Sequence changes in a nanobody modelled against a Janthinobacterium UrcA family protein

Target, the UrcA family protein: MKLVLALLLGLPLLAGAQEKLPADVAKYVENAEMCEHFAGEWDDNDKARQREIIQAIDQSCGAAQRQLKRLHVKYARQPAIKKVIAAHANDAVMSFRIQGKRG

Starting nanobody (VHH): QVQLQESGGGLVQAGGSLRLSCAASGYTDGIKFMGWYRQAPGKEREFVAAIILSVFIYYADSVKGRFTISRDNAKNTVYLQMNSLKPEDTAVYYCAAILSPDDDEDYWGQGTQVTVSS

Structure prediction before any mutation:
Amino acid sequence: MKLVLALLLGLPLLAGAQEKLPADVAKYVENAEMCEHFAGEWDDNDKARQREIIQAIDQSCGAAQRQLKRLHVKYARQPAIKKVIAAHANDAVMSFRIQGKRG
Amino acid sequence: QVQLQESGGGLVQAGGSLRLSCAASGYTDGIKFMGWYRQAPGKEREFVAAIILSVFIYYADSVKGRFTISRDNAKNTVYLQMNSLKPEDTAVYYCAAILSPDDDEDYWGQGTQVTVSS
């Protein structure tokens, strides 16, 4: 999928998250960071790139939002992991949580 | 499988306003992107504004602060409010839609003419 290429080209460092986190939280962090990355990458001049960005946003932001809901409950009593989950609930991911309020 | 129907174009004096509409019909559940492009005579088609996932809004630099895009998800209709129009905004305005990642086709409307007189 086109998202795999985007992960390879622009992904910020994830190494620390992988060492200290359960696998499900590490995957959420990866998706949340991809979501934030692609939400900021619109390209006015390249229709093929625009399509790639739309697909990346749909997949990574959608996955991160679903994971956030699940992981917030699962790790509610593990403060260290709960902090990591909250830290990666960035503005792009959080946009899906308030969709009924956006204009 | 998706049809786009534009409306709201016309002739307006510089400084005036127009509101464009684009209604989507057919298989609309999978629409991930709706937006506007424009093409002036002798120029390449250029991006104007878009809404992705009903959440992420983008504008071309040339229209920021003057144009506002919005979407009515219940009607699968996108609107472009164009204020403070300039002669350089004269173009055919096209609505575009992109469905889920599994569909490689982009869908385009027929275009609506906007003419801004000086």
């Amino acid at each position: 999928m086109k998202l795999v290429l985007a992960l390879l080209l622009g992904l910020p460092l994830l190494a620390g998250a992988q060492e200290k986190l359960p696998a499900d939280v590490a995957k959420y962090v990866e998706n949340a960071e991809m979501c934030e990355h692609f939400a900021g990458e619109w390209d006015d001049n390249d229709k093929a790139r625009q399509r790639e960005i739309i697909q990346a946003i749909d997949q990574s932001c959608g996955a991160a939002q679903r994971q956030l809901k699940r992981l917030h409950v699962k790790y509610a009593r593990q403060p260290a992991i709960k902090k990591v989950i909250a830290a990666h609930a960035n503005d792009a991911v959080m946009s899906f949580r308030i969709q009924g309020k956006r204009g | 499988q998706v049809q786009l129907q534009e409306s709201g174009g016309g002739l307006v004096q510089a400084g005036g306003s127009l509101r464009l509409s684009c209604a989507a019909s057919g298989y609309t559940d999978g629409i991930k992107f709706m937006g506007w492009y424009r093409q002036a005579p002798g120029k390449e088609r250029e991006f104007v504004a878009a809404i992705i996932l009903s959440v992420f809004i983008y504008y071309a630099d040339s229209v920021k602060g003057r144009f506002t895009i919005s979407r009515d998800n219940a009607k699968n209709t996108v609107y472009l409010q164009m204020n403070s129009l300039k002669p350089e905004d004269t173009a055919v305005y096209y609505c575009a839609a992109i469905l889920s990642p599994d569909d490689d086709e982009d869908y385009w409307g027929q275009g609506t003419q906007v003419t801004v007189s000086s």

The site comprised a largely helical stretch of the target between F38 and C61 and a second segment from A92 to K101, which ended in a loop. Residues were numbered sequentially along each chain, without an antibody numbering scheme. All structures and binding outcomes were computer predictions, and none was measured. Each candidate was made from the current lead, initially the starting nanobody, which could not be placed reliably on the target.

The first candidate changed I to L at position 52 in CDR2, where no contacts could yet be assigned. The calculation disfavored it. Placement remained uncertain, leaving no structural explanation.

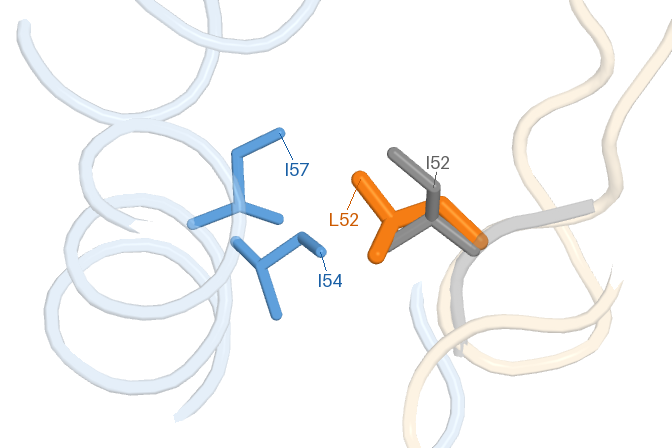
I to L at position 52 near target I54 and I57, with the old binder laid onto the new pose (old side chain gray, new orange, target residues blue). In every panel, a dashed line is a polar contact in that particular model; some don't hold up in repeat predictions, and the text doesn't count them.

In CDR3, I was changed to Q at position 98, also without known partners. This was predicted to be damaging, and the polar amide brought no defined binding mode.

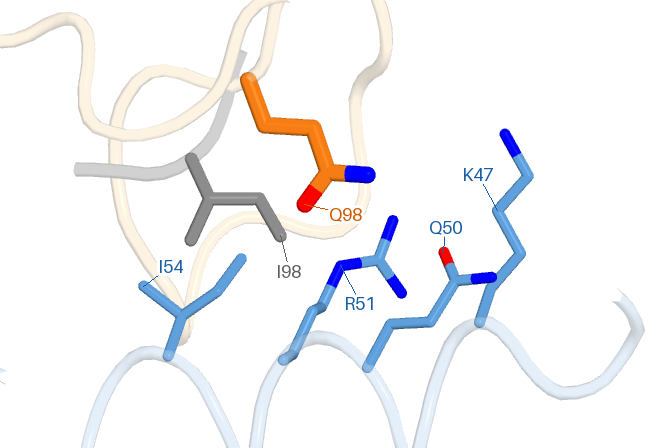
I to Q at position 98, with target K47, Q50, R51 and I54.

Next came Y to N at position 58 in CDR2, whose contacts were likewise unresolved. It was disfavored. With the complex still uncertain, the cost of removing the ring could not be traced.

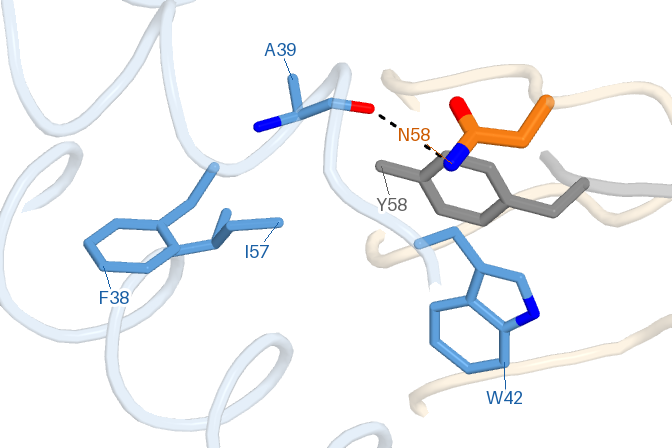
Y to N at position 58, with target F38, A39, W42 and I57.

Changing F to W at position 33 enlarged a CDR1 aromatic with no established partner. The change was predicted to be damaging, and no dependable structure emerged to explain why.

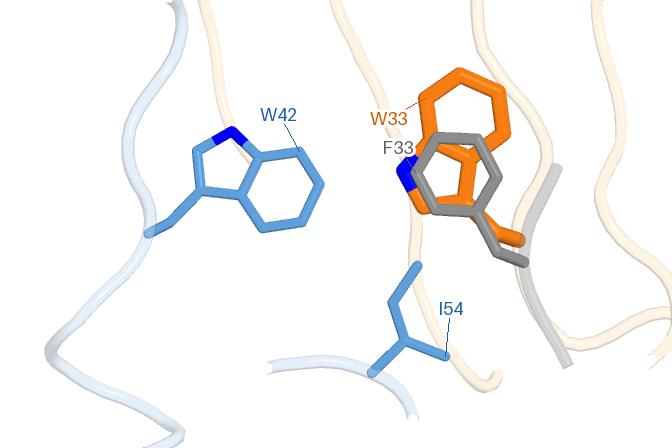
F to W at position 33, with target W42 and I54.

Its neighbor, equally unplaced, was changed from K to L at position 32. The calculation favored this candidate, which became the current lead. The nanobody now took a defined position, with L32 against target I54 and D58. A nonpolar side chain probably suited the surface around target I54 better than a charged one.

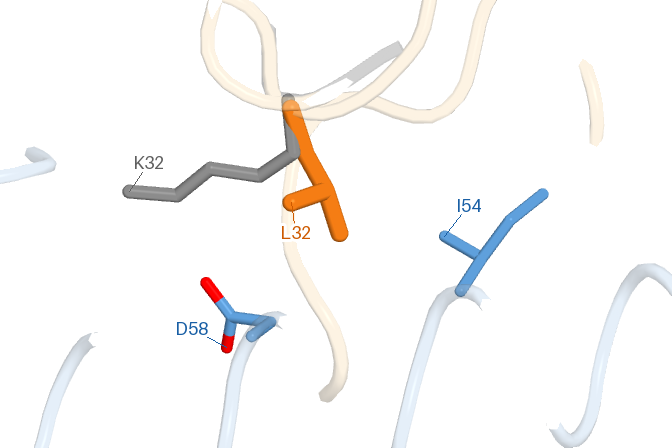
K to L at position 32 near target I54 and D58, with the old binder laid onto the new pose.

The change of L to G at position 53 removed a CDR2 side chain that rested on target I57 and C61. It was predicted to be advantageous and was kept. G53 only grazed target F96 and R97, but binder L32 gained target F96, binder F33 gained target W42, and binder S54 formed a main-chain hydrogen bond with target R97. Although binder I98 left target I54, removing bulk apparently let CDR2 settle against the target loop.

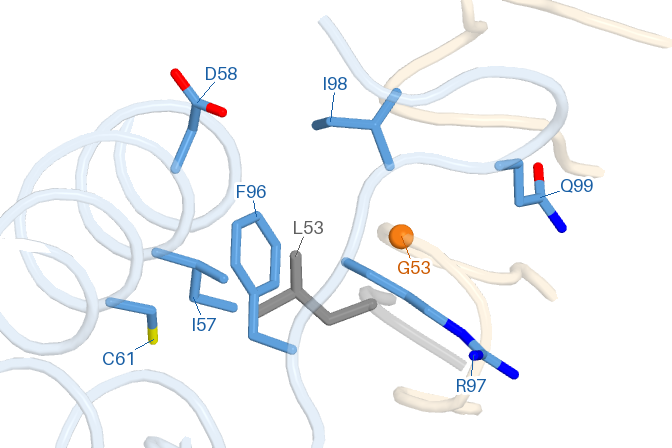
L to G at position 53, with target I57, C61, F96 and R97.

One candidate combined F to L at position 33 with G to R at position 53. F33 had lain against target W42 and I54, while G53 skimmed target F96 and R97. The pair was strongly disfavored, and reliable placement was lost. Arginine may have crowded the loop, but the two effects could not be separated.

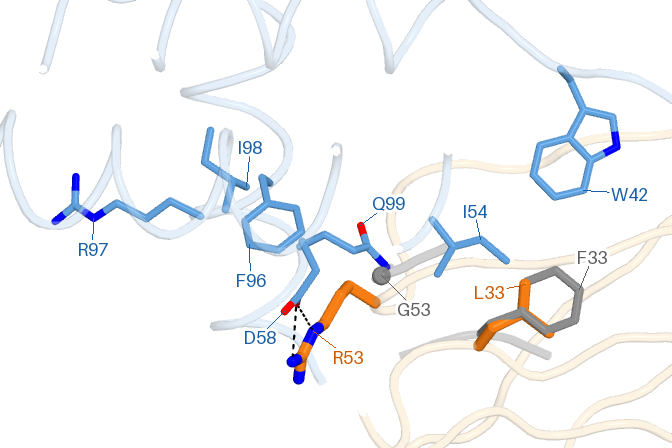
F to L at position 33 and G to R at position 53, with target W42, I54, F96 and R97.

Changing I to V at position 52 shortened a side chain that contacted target W42, I54 and I57. This was favored and carried forward. Valine retained target I54 and I57, while binder G53 and S54 gained hydrogen bonds to the backbone of target R97 and Q99, respectively, and framework F47 reached target Q50. One less carbon plausibly allowed closer seating.

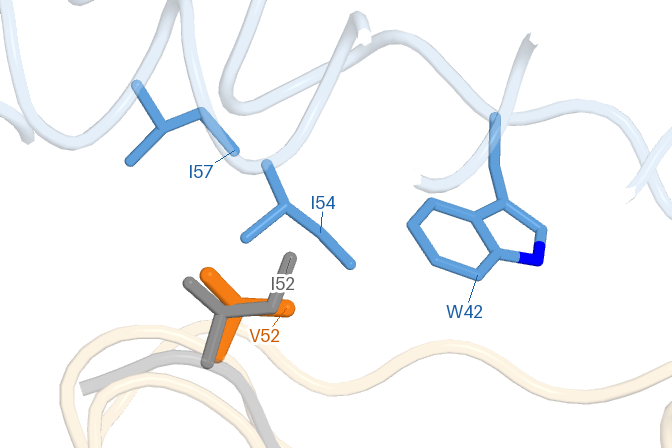
I to V at position 52, with target W42, I54 and I57.

In CDR1, I was changed to N at position 31, whose main chain bonded to that of target Q99. The calculation disfavored the change. That bond survived, but the one from binder S54 to target Q99 disappeared, suggesting an indirect disturbance.

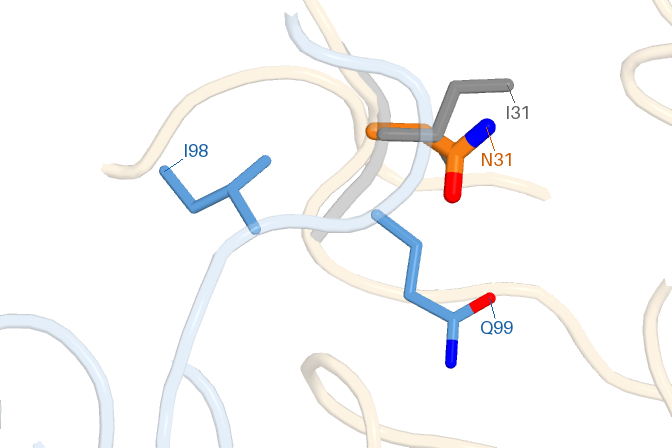
I to N at position 31, with target I98 and Q99.

The change of V to I at position 55 lengthened a CDR2 residue lying on target S95. It was predicted to be damaging. Isoleucine kept that contact, and binder S54 gained a bond to the target S95 backbone. However, the bonds from binder G53 to target R97 and binder S54 to target Q99 were lost, as if CDR2 had slipped along the loop.

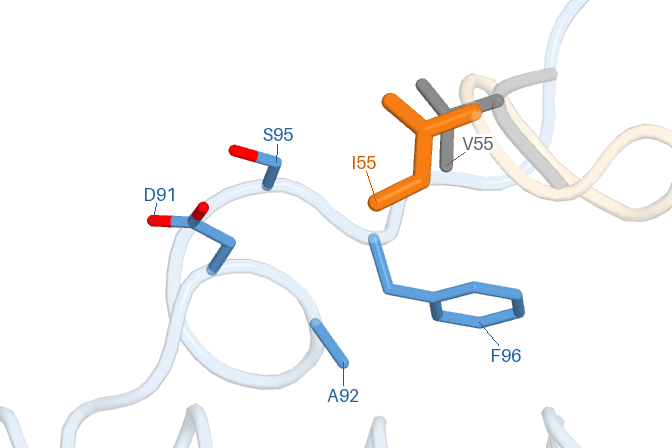
V to I at position 55, with target A92, S95 and F96.

Another candidate paired D to S at position 29 with F to L at position 56. D29 in CDR1 had brushed target I98 and K101, whereas F56 in CDR2 sat among target A39, I57, A92 and F96. The calculation strongly disfavored the combination. S29 had no stable partner, L56 reached only target A39 and I57, and the CDR2 hydrogen bonds shifted as in the preceding candidate. An underfilled hydrophobic pocket was a likely cause, although neither change was tested alone.

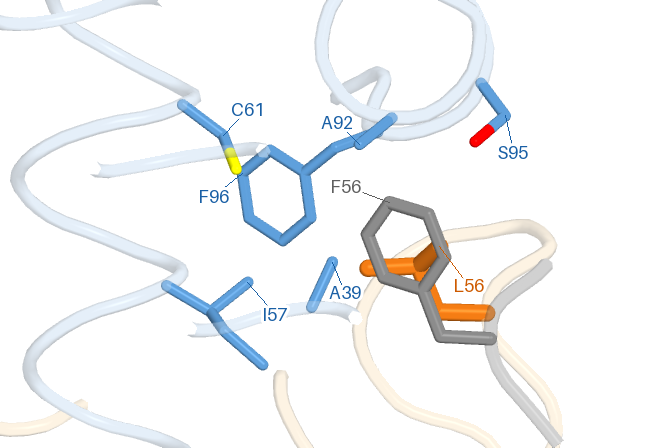
F to L at position 56, with target A39, I57, A92 and F96.

In CDR3, D was changed to S at position 104, in marginal contact with target R51. This was predicted to be tolerated, with no clear difference, and the current lead stood. Serine was similarly peripheral, so the charge probably mattered little. The bond from binder S54 to target Q99 was lost without evident cost.

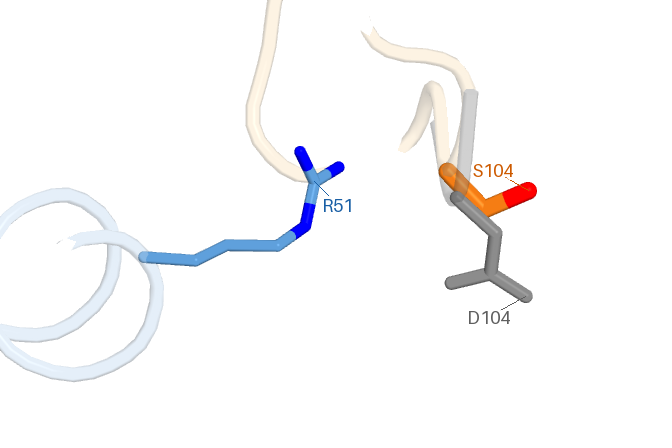
D to S at position 104, with target R51.

Changing Y to F at position 58 removed the hydroxyl from a residue that hydrogen bonded to the backbone of target A39 and leaned on target W42. It was predicted to be severely damaging. The ring contacted target A39, W42 and I57, but its hydrogen bond was gone, as were those from binder G53 to target R97 and binder S54 to target Q99. The hydroxyl probably helped align CDR2, consistent with the earlier result for the much shorter asparagine.

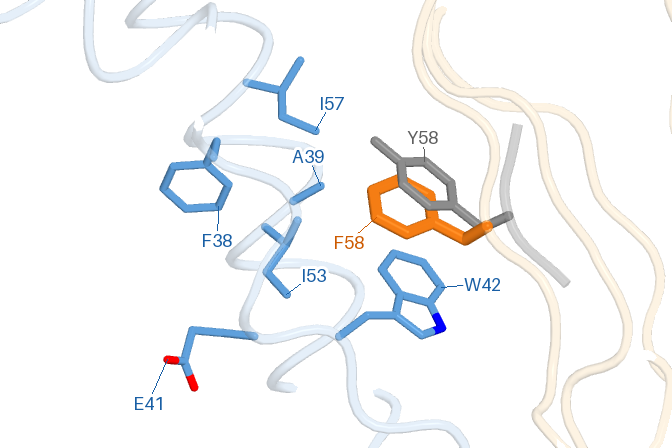
Y to F at position 58, with target A39, W42 and I57.

The change of D to Y at position 106 replaced a CDR3 carboxylate that formed salt bridges with target K47 and R51. It was disfavored. Tyrosine lay against both and bonded to the target K47 backbone, while binder I31, G53 and S54 each lost a hydrogen bond to the target loop. Packing seemed a poor substitute for charge pairing at this basic patch.

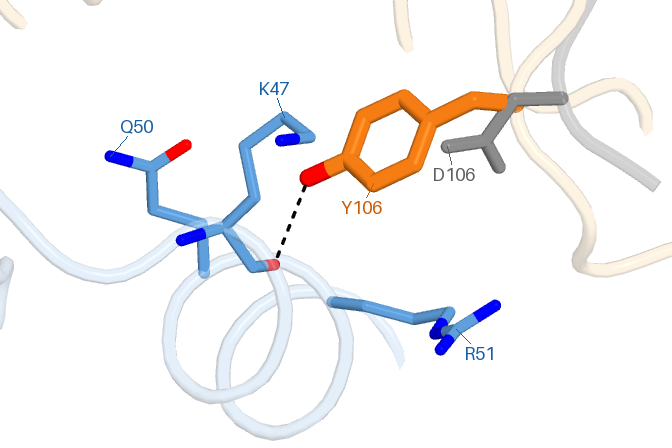
D to Y at position 106, with target K47, Q50 and R51.

Next, F was changed to W at position 56, in the pocket of target A39, I57, A92 and F96. This candidate was heavily disfavored. Tryptophan kept these partners and added target C61, but binder G53 and S54 each lost a bond to target R97, and framework Y37 left target K47. The larger ring may have wedged the surfaces apart.

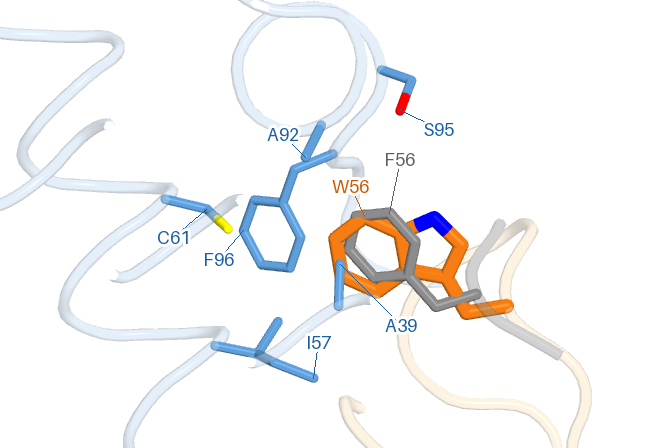
F to W at position 56, with target A39, I57, C61, A92 and F96.

Changing V to A at position 52 trimmed the side chain touching target I54 and I57. The change was predicted to be highly damaging. Alanine made no lasting contact and was presumably too short to reach the helix.

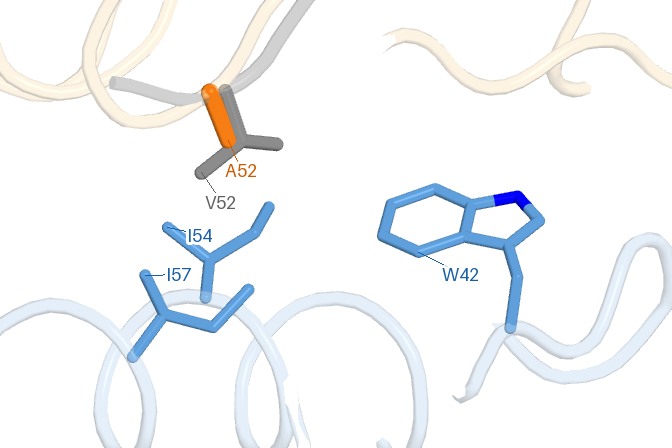
V to A at position 52, with target W42, I54 and I57.

A further candidate joined V to W at position 52 with D to N at position 103. V52 had contacted target I54 and I57, and the backbone of D103 in CDR3 had bonded to target R51. The calculation strongly disfavored the pair and gave no trustworthy complex. Tryptophan probably overfilled a space suited to valine, though the lost charge could have contributed.

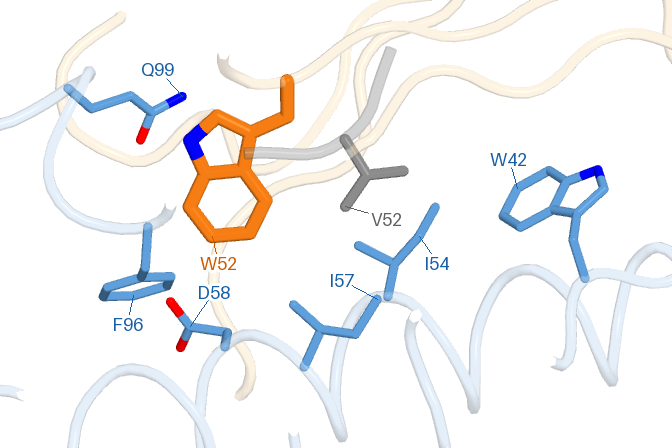
V to W at position 52, with target W42, I54, I57 and F96.

The changes L to V at position 32 and S to G at position 54 were made together. L32 had touched target I54, D58 and F96, and S54 had bonded to the backbone of target R97 and Q99. Predicted to be advantageous, this candidate became the current lead. V32 contacted target D58, F96 and I98, while G54 kept only glancing contact with the loop. In CDR3, S100 gained a hydrogen bond to target D58 and D102 a salt bridge to target R51, replacing contacts from binder P101 and D103. These gains may have outweighed the lost serine bonds, but neither change could be credited alone.

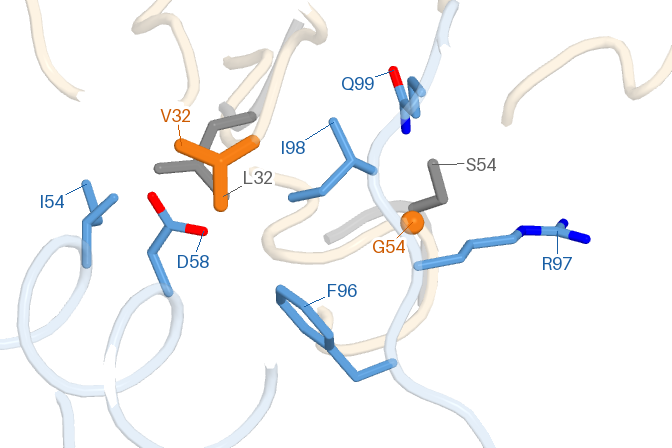
L to V at position 32 and S to G at position 54, with target D58, F96, R97, I98 and Q99.

Elsewhere, G to Y at position 30 accompanied F to N at position 56. G30 in CDR1 had lightly touched target I98, Q99 and K101, and F56 had filled its hydrophobic pocket. The combination was predicted to be severely damaging. Y30 bonded to target D58 and rested on target I98, but N56 scarcely reached target A39 and I57, and the newly gained CDR3 bonds disappeared. A small polar residue probably suited the pocket poorly, although its effect was not isolated.

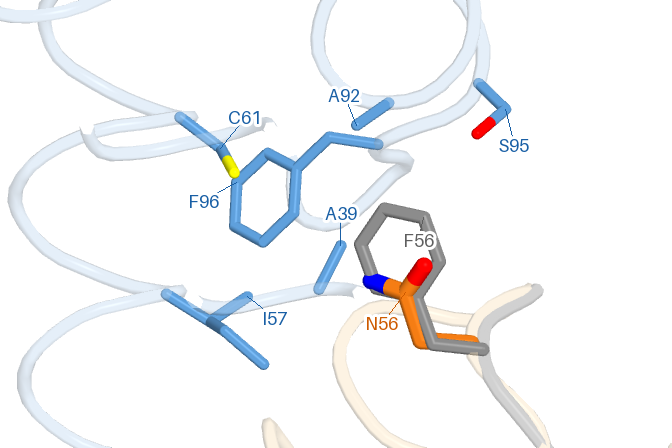
F to N at position 56, with target A39, I57, A92 and F96.

The best design carried K to V at position 32, I to V at position 52, L to G at position 53 and S to G at position 54. The calculation strongly favored it over the start and modelled its interface with confidence.

Final nanobody: QVQLQESGGGLVQAGGSLRLSCAASGYTDGIVFMGWYRQAPGKEREFVAAIVGGVFIYYADSVKGRFTISRDNAKNTVYLQMNSLKPEDTAVYYCAAILSPDDDEDYWGQGTQVTVSS

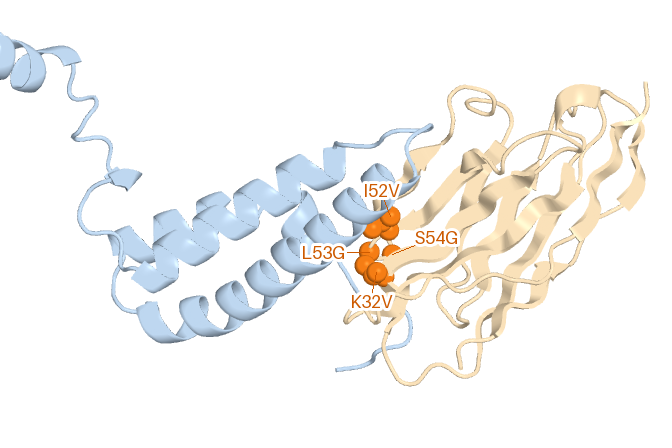
The final complex, with the target pale blue, the binder pale orange and side chains that differ from the start as orange spheres.

Overall, the predictions favored compact nonpolar residues at binder positions 32 and 52 and glycine at 53, with the main chains of binder G53 and I31 bonded to target R97 and Q99. Glycine at 54 was tested and favored only together with valine at 32. Phenylalanine at 56 best fitted the pocket of target A39, I57, A92 and F96, and tyrosine at 58 supplied both a ring for target W42 and a hydroxyl for the target A39 backbone. Acidic binder residues at 102 and 106 matched the basic patch of target K47 and R51, while binder F33 covered target I54 and framework Y37, F47 and W108 extended the interface. The predictions argued against added bulk at 53, 55 or 56, straying from valine's size at 52, removing the hydroxyl at 58, and trading the charge at 106 for an aromatic ring.